Side-chain changes in a minibinder against Arabidopsis AGL71

The target was AGL71, a member of the MADS-box family of transcription factors from Arabidopsis thaliana. Its modeled binding site consisted of beta strands and the helices flanking them.

Target sequence: MVRGKIEIKKIENVTSRQVTFSKRRSGLFKKAHELSVLCDAQVAAIVFSQSGRLHEYSSSQMEKIIDRYGKFSNAFYVAERPQVERYLQELKMEIDRMVKKIDLLEVHHRKLLGQGLDSCSVTELQEIDTQIEKSLRIVRSRKAELYADQLKKLKEKERELLNERKRLLEEVNMHHSSKGNTEGGHRTKHSSEVETDLFIGLPVTRL

Starting minibinder, 78 residues: MTREERLAIIRRQVEGPDDDFPDALVLVIAIVDDPDDPGGEPSVYAFPNPGPFADLGLLPREQADEGIRRYREARRRQ

Computed backbone of the complex, before any changes:
Amino acid sequence: MVRGKIEIKKIENVTSRQVTFSKRRSGLFKKAHELSVLCDAQVAAIVFSQSGRLHEYSSSQMEKIIDRYGKFSNAFYVAERPQVERYLQELKMEIDRMVKKIDLLEVHHRKLLGQGLDSCSVTELQEIDTQIEKSLRIVRSRKAELYADQLKKLKEKERELLNERKRLLEEVNMHHSSKGNTEGGHRTKHSSEVETDLFIGLPVTRL
Amino acid sequence: MTREERLAIIRRQVEGPDDDFPDALVLVIAIVDDPDDPGGEPSVYAFPNPGPFADLGLLPREQADEGIRRYREARRRQ
Repeated sequence: MVRGKIEIKKIENVTSRQVTFSKRRSGLFKKAHELSVLCDAQVAAIVFSQSGRLHEYSSSQMEKIIDRYGKFSNAFYVAERPQVERYLQELKMEIDRMVKKIDLLEVHHRKLLGQGLDSCSVTELQEIDTQIEKSLRIVRSRKAELYADQLKKLKEKERELLNERKRLLEEVNMHHSSKGNTEGGHRTKHSSEVETDLFIGLPVTRL
Repeated sequence: MTREERLAIIRRQVEGPDDDFPDALVLVIAIVDDPDDPGGEPSVYAFPNPGPFADLGLLPREQADEGIRRYREARRRQ
């Protein structure tokens, strides 16, 4: 029941936006054409819909207009719209807020490093002490996790090396049985001590 | 009509309602040559729609450059 109404409303909204967009795009392109004629100007308009579909108008070759725009970028004037001006003002205000926050964080950070404490009240010093203790507990906990992970990885590597040693020893035993039946291939055992010293990387004799 | 009068007309006509395309990327470029100095530098204007770029913090010049980048990308796909 409610889903059906929501779905119908959603579909109608999408269709309504598309019709309004197409009408506004056509009006913009008509205006761009009229301006090119009235002012003897090269005019290009580039529009991407919400779906990302490209629509374009140009009074002449689009790429030539774009190239001329790029060529004269140092003499280029971008007209500011009222909406852009409001956005820039809001952005400047947000930057100012962020700069002030950074300054406050830097002061607080220096205090956590033991700097600039001369102006701190007892209450401020207690707050800093509590934060330092909390941070120290977190660092120690993370260190313990890293050591546990390293130990786990070393145990896994140890198990792998022990398994490989077992495989190599089984191959040696099979070769000794086969070697006893055939005198040719593996007459000596002289390399077994080298194998005992190294379990990594080398194919050992299949004694 | 003087060049300055032509530029004023272009600015007014292209600066129309910004809210016409609240969710679409729009870029208009207008290039006006000086008829009295045909070898000189033209006046070049770009009018980007800030709506799609509001969250990115782009300046109008950067919005125009991004619009051109997307245009060229779309053309390569065709």

All structures were predicted, and every binding outcome was computed from their interfaces rather than measured. In the starting model, the binder's first strand paired with the target backbone from Q42 to F48. Its first helix lay against target L35, L38 and C39, while its second strand and third helix met the region around target Y69.

The first design, I31F+P42S, changed a strand isoleucine that touched target I65 and R68 and a loop proline resting on target R68 and F72. With these changes, the complex was predicted to remain about as stable as before, and the starting design was kept. The pose shifted, binder F31 also reached target Y69 and F72, and binder S42 hydrogen-bonded to target R68 and K5. Packing lost elsewhere may have offset these gains.

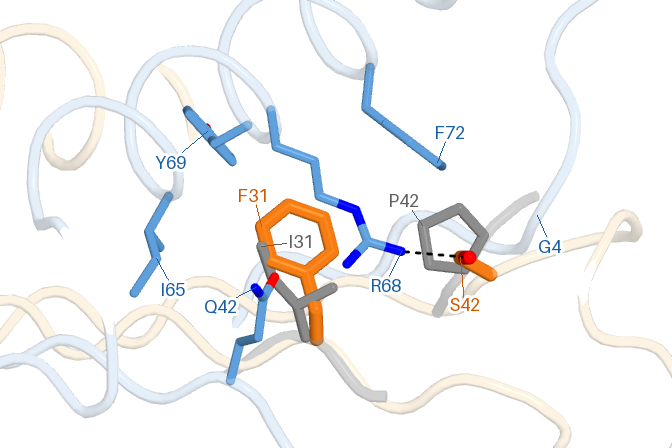
I31F+P42S near target I65, R68, Y69 and F72, with the old binder overlaid on the new pose, old side chains gray, new ones orange and target residues blue. Each close-up shows one of several predicted models, with close polar atoms joined by dashes; a bond that most other predictions lack is treated as absent in the text.

F21D+V26M altered a loop phenylalanine lying against target F21, R24, R25 and L28 and a strand valine touching target V47. Against the starting design, predicted binding was a tie, and neither change was kept. In a shifted pose, the aspartate made little contact, while the methionine reached target F21 and L28, possibly standing in for the missing ring.

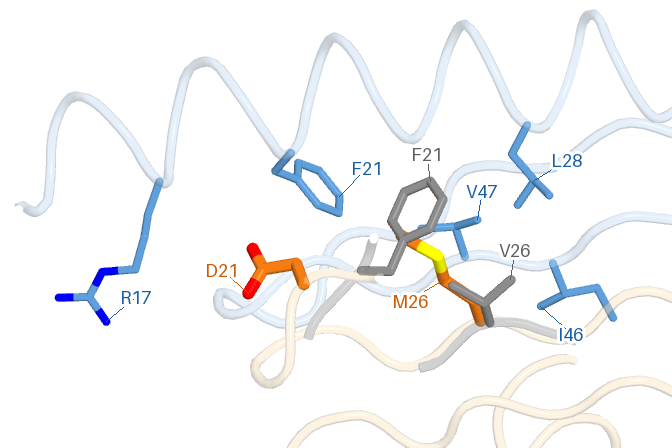
F21D+V26M near target R17, F21, L28 and V47, with the old binder overlaid.

In A30V+I31T, the original alanine had only grazed target Q42 and V43, and the isoleucine had packed against target I65 and R68. The modeled complex suggested tighter binding, and this became the best design so far. Binder V30 packed against target V43, while T31 kept its backbone pairing and added hydrogen bonds to target Q42 and R68. Both beta-branched residues suit a strand, and either the fuller packing or the new hydroxyl could have helped.

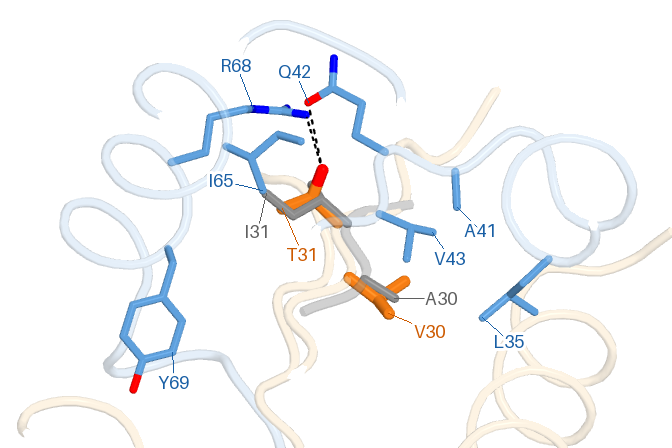
A30V+I31T with target Q42, V43, I65 and R68.

A46M+A64M replaced two alanines near target Y69; the first packed against it and also paired with the backbone of target A79. Were these changes adopted, the target was expected to be held more weakly, so they were dropped. Both methionines touched target Y69, but the A79 pairing and some first-helix contacts disappeared, suggesting that the longer side chains disturbed the fit.

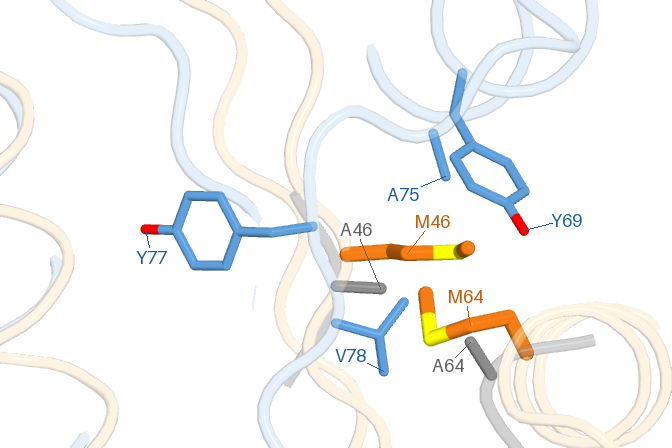
A46M+A64M with target Y69, A75 and V78.

I10L+F21H+L25M+Y45H changed residues touching, respectively, target L35 and C39, the patch around target R24, target F48 and target Y77. The combination likely left complex formation unaffected in the model and was not retained. Binder M25 preserved the contacts with target F48, L10 moved to target K31, and both histidines were largely disengaged. New first-helix contacts may have balanced the losses.

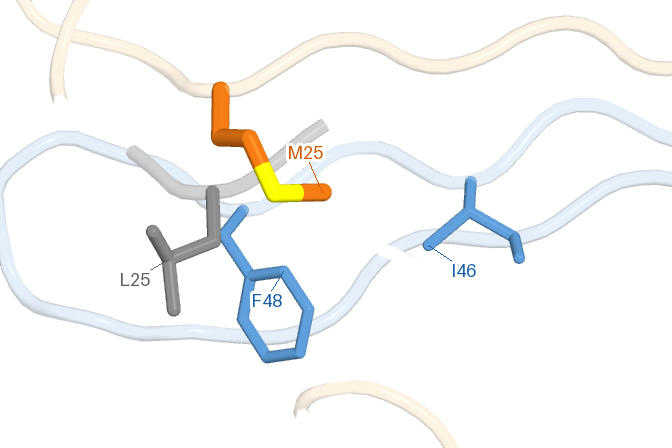
L25M with target I46 and F48.

Y45H+R72E replaced a second-strand tyrosine resting on target Y77 and a third-helix arginine that formed salt bridges with target E63 and D67. The predicted outcome was a gain of affinity, and both changes were carried forward. The histidine had no stable partner, and the glutamate only brushed target I66. Although binder Q13 gained a hydrogen bond to target K31, the contacts did not readily explain the improvement.

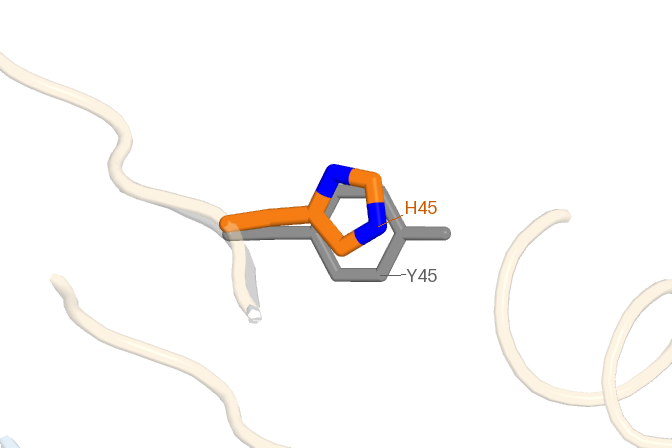
Y45H with the old binder overlaid and no target residue near enough to draw.

H45Q+E72R changed the same two positions, which now made little contact with the target. With this pair, the complex was predicted to hold together as before, so binder H45 and E72 stayed. The arginine regained its salt bridge with target D67 and hydrogen-bonded to target Y77, while the glutamine skimmed target Y69. That salt bridge therefore seemed to offer little net benefit.

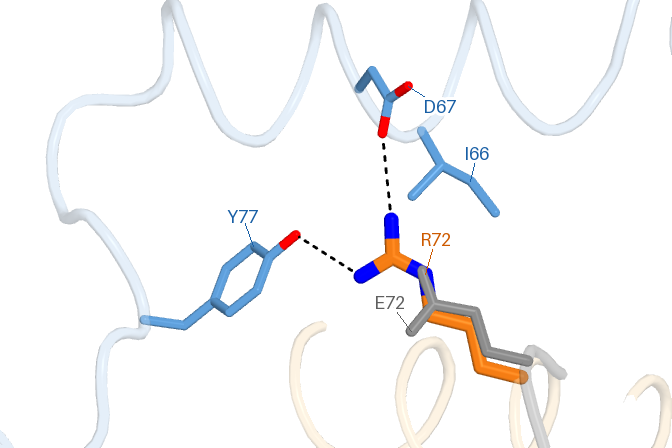
E72R with target I66, D67 and Y77.

F21H+T31I replaced the phenylalanine on the patch around target R24 and the threonine, which now packed against target R68. Compared for predicted binding, the advantage went to the best design so far. The histidine hydrogen-bonded to target R24 but lost target R25 and L28, and the isoleucine regained target I65. Reduced nonpolar coverage by the loop, reversal of the earlier threonine change, or both could have been responsible.

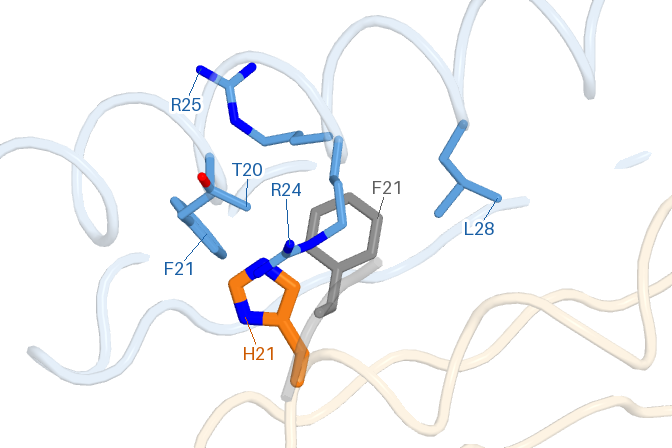
F21H with target F21, R24, R25 and L28.

G67Y+I68V altered third-helix neighbors, a glycine just within reach of target F48 and an isoleucine against target Y69. The model suggested that the pair loosened binding, and it was set aside. The tyrosine gained no substantial contact, while the valine touched target I66 and Y69. Binder A74 left target L54 and binder R75 lost its salt bridge with target E56, so the helix may have been seated less well.

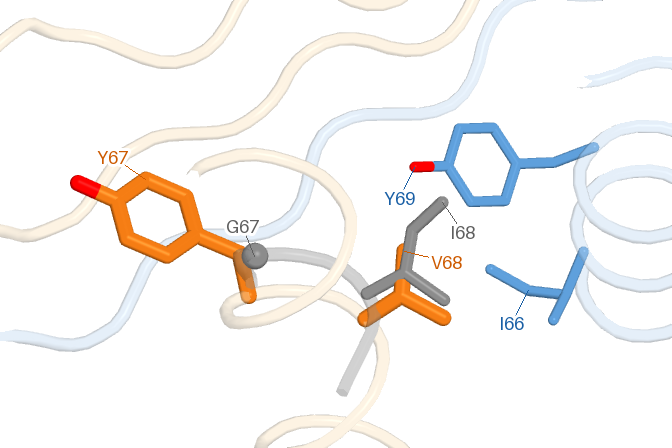
G67Y+I68V with target I66 and Y69.

I10L+F21H+R61D+Y71F changed residues beside target C39, R24 and S73, respectively, and a third-helix tyrosine that touched target I46, L54, M62 and I66 and hydrogen-bonded to target E56. If adopted, the set was expected to hold the target more weakly, and it was not kept. The pose shifted. Binder F71 retained the packing without the hydrogen bond, H21 lost target L28, and D61 had no lasting contact. The missing hydroxyl was one plausible cause among several.

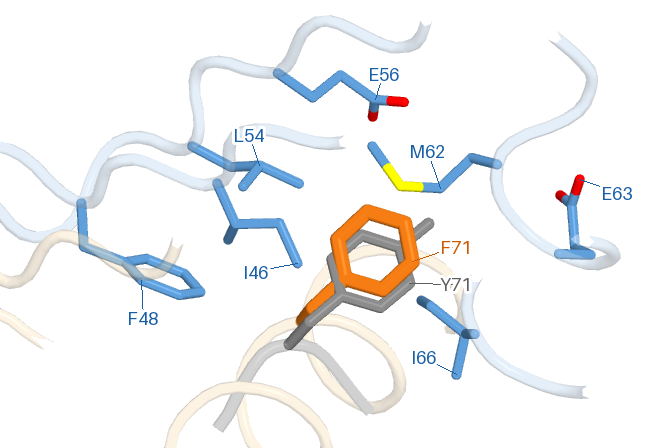
Y71F with target I46, L54, E56, M62 and I66.

L25Q+L27F replaced two first-strand leucines paired with target F48 and I46, respectively. According to the prediction, these changes likely disfavored complex formation by a wide margin, and they were discarded. Both backbone pairings survived, but binder I29 lost target Y69, and binder A74 lost target F48 and L54. A polar glutamine or a bulkier ring may have unsettled this hydrophobic region.

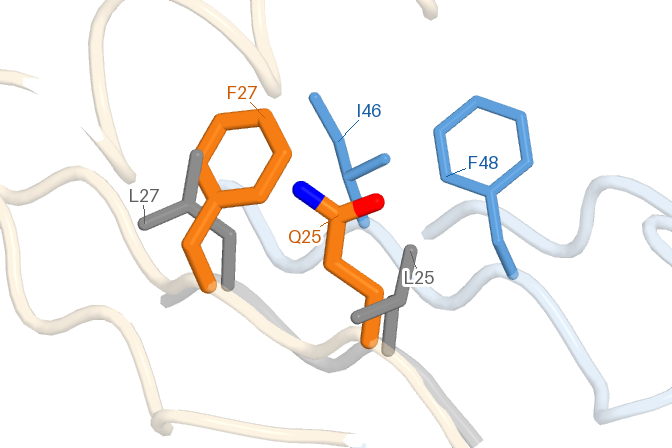
L25Q+L27F with target I46 and F48.

Q13E+L27F combined the same change beside target I46 with replacement of a first-helix glutamine that touched target K31 and L35. The predicted outcome was essentially no change in affinity, and the best design so far stood. Both positions kept their contacts, and the glutamate also reached target I8. Tolerance of binder F27 here pointed toward L25Q as the preceding design's liability, although neither was tested alone.

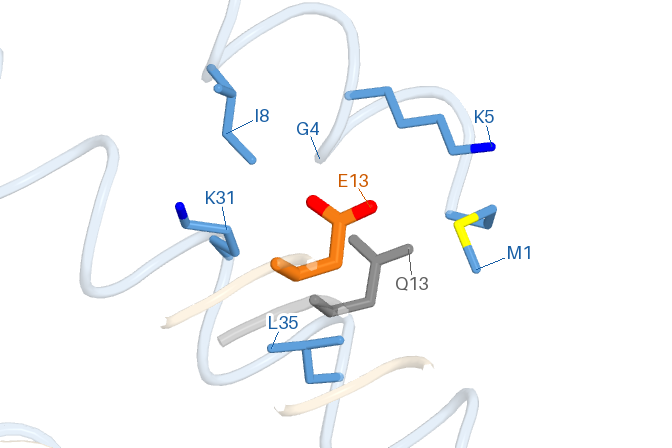
Q13E with target I8, K31 and L35.

Q13E+P17A+D18L+G40A changed that glutamine beside target K31 and three residues without stable target contacts. Owing to these changes, the complex was predicted to strengthen slightly, making this the best design so far. Binder E13 formed a salt bridge with target K31, binder A17 grazed target L28, and the other two remained unengaged. Charge pairing may have helped, as may the renewed hydrogen bonds of binder T31, but Q13E had brought no evident gain alongside L27F.

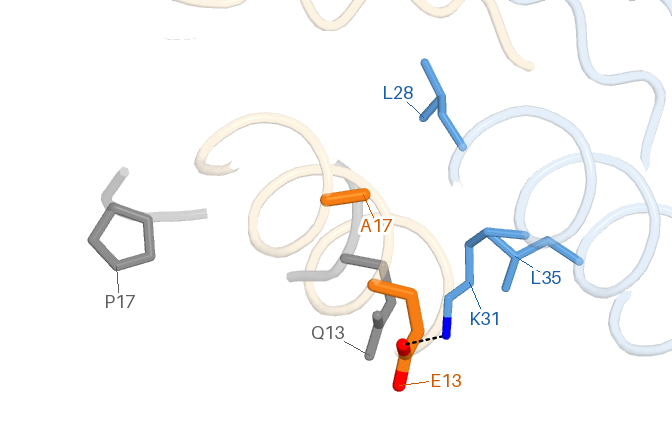
Q13E+P17A with target L28, K31 and L35.

F21Q+A24W replaced the phenylalanine covering target F21, R24, R25 and L28 and a loop alanine that scarcely met target F21 and F48. Against the best design so far, computed binding was a tie, and the pair was not adopted. The glutamine contacted target R24, while the tryptophan spread across target T20, F21, R24, S49 and Q50. The new aromatic surface may have compensated for the one removed.

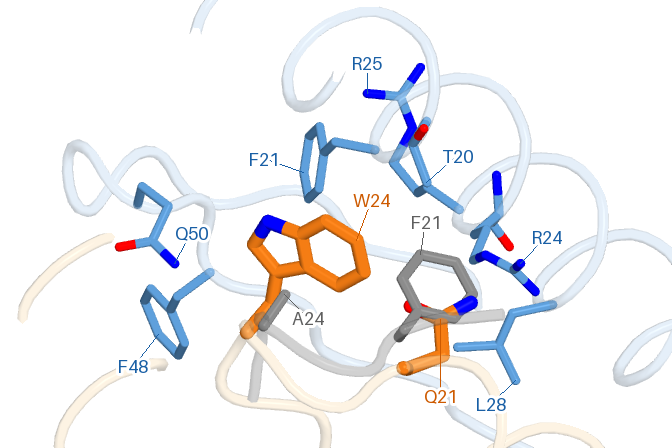
F21Q+A24W with target T20, F21, R24 and Q50.

R6L+D33Y+H45V+Y71N changed an arginine hydrogen-bonded to target C39, an aspartate salt-bridged to target R68, a histidine grazing target Y69, and the tyrosine nestled among target I46, L54, E56, M62 and I66. The modeled complex suggested much looser binding, and the set was rejected. In a shifted pose, binder N71 reached only target L54, and binder Y33 offered a hydrogen bond in place of the salt bridge. The leucine and valine touched target C39 and F76, respectively. Emptying the tyrosine's pocket probably contributed to the loss.

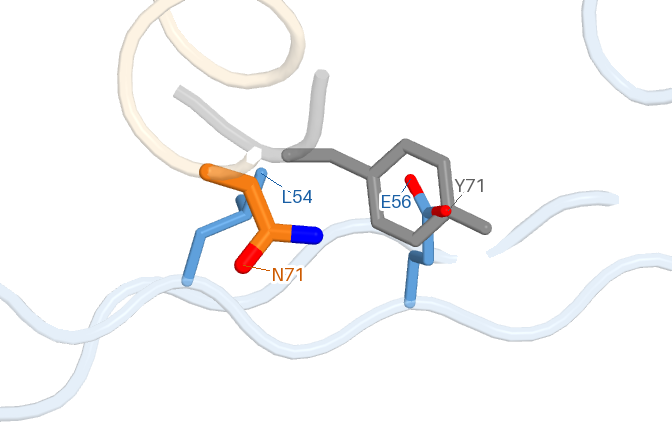
Y71N with target L54 and E56 and the old binder overlaid.

I9E+I10L+F21H+L25P altered two isoleucines against target C39, the phenylalanine by target R24 and the leucine on target F48. Had these changes been adopted, the predicted hold on the target would have been far weaker. The glutamate lost target C39, while the new leucine kept it and the histidine retained target R24 and L28. The proline still paired with target F48, but its constrained backbone may have strained the strand, and the new charge may have suited its nonpolar surroundings poorly.

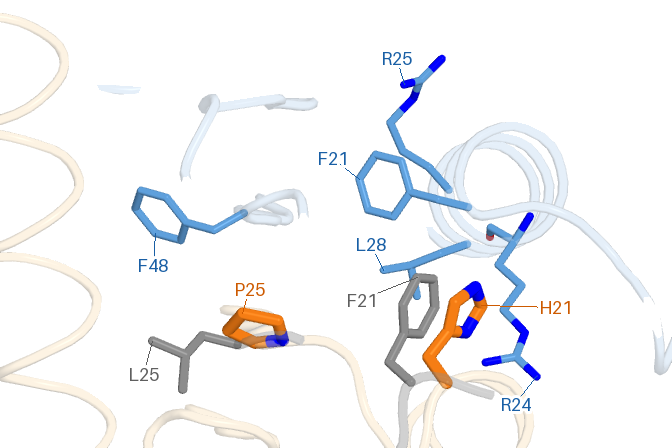
F21H+L25P with target R24, L28 and F48.

F21Y+Y71M changed the aromatic residues facing target R24 and L28 and the pocket around target L54, respectively. In the model, the pair likely disfavored complex formation slightly, and it was not retained. Binder Y21 hydrogen-bonded to the backbone of target R24 and R25 but left L28. Binder M71 kept target I46, L54 and M62 while losing E56 and I66, so a flexible hydrophobic chain may have partly replaced the ring.

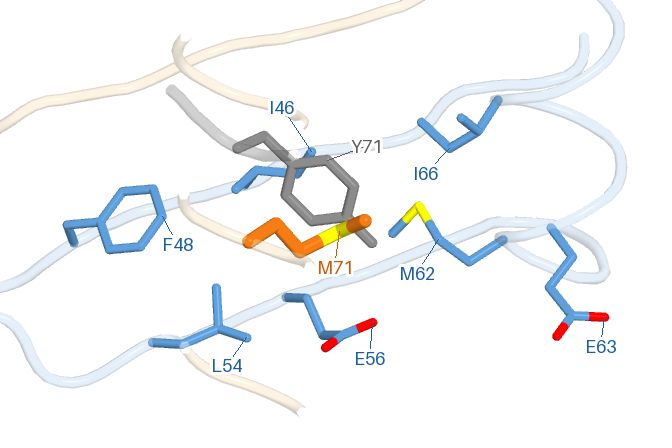
Y71M with target I46, L54, E56, M62 and I66.

The best design overall carried Q13E+P17A+D18L+A30V+I31T+G40A+Y45H+R72E. It was predicted to bind far better than the starting design, and its interface was modeled with confidence.

Final sequence: MTREERLAIIRREVEGALDDFPDALVLVIVTVDDPDDPGAEPSVHAFPNPGPFADLGLLPREQADEGIRRYEEARRRQ

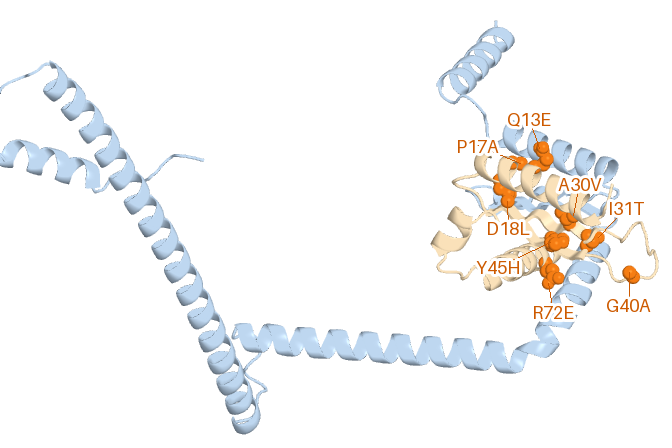
The final complex, with the target pale blue, the binder pale orange and side chains differing from the start as orange spheres.

Overall, the predictions favored a binder strand at positions 25 to 31 paired with target Q42 to F48, with hydrophobic side chains through position 29 followed by valine and threonine. They favored tyrosine at binder position 71, where a ring could pack among target I46, L54, M62 and I66 while its hydroxyl met E56. At binder position 21, no design lacking phenylalanine improved, although some tied. The favored design also placed nonpolar residues 9 and 10 against target C39 and acidic residues 13 and 33 opposite target K31 and R68, whereas binder positions 45 and 72 needed little direct contact.

The predictions argued against combinations that put glutamine or proline at binder position 25, a charge at 9, a small polar residue at 71, or added bulk at 46, 64 and 67. Because every design combined changes, these preferences for individual positions remained inferences.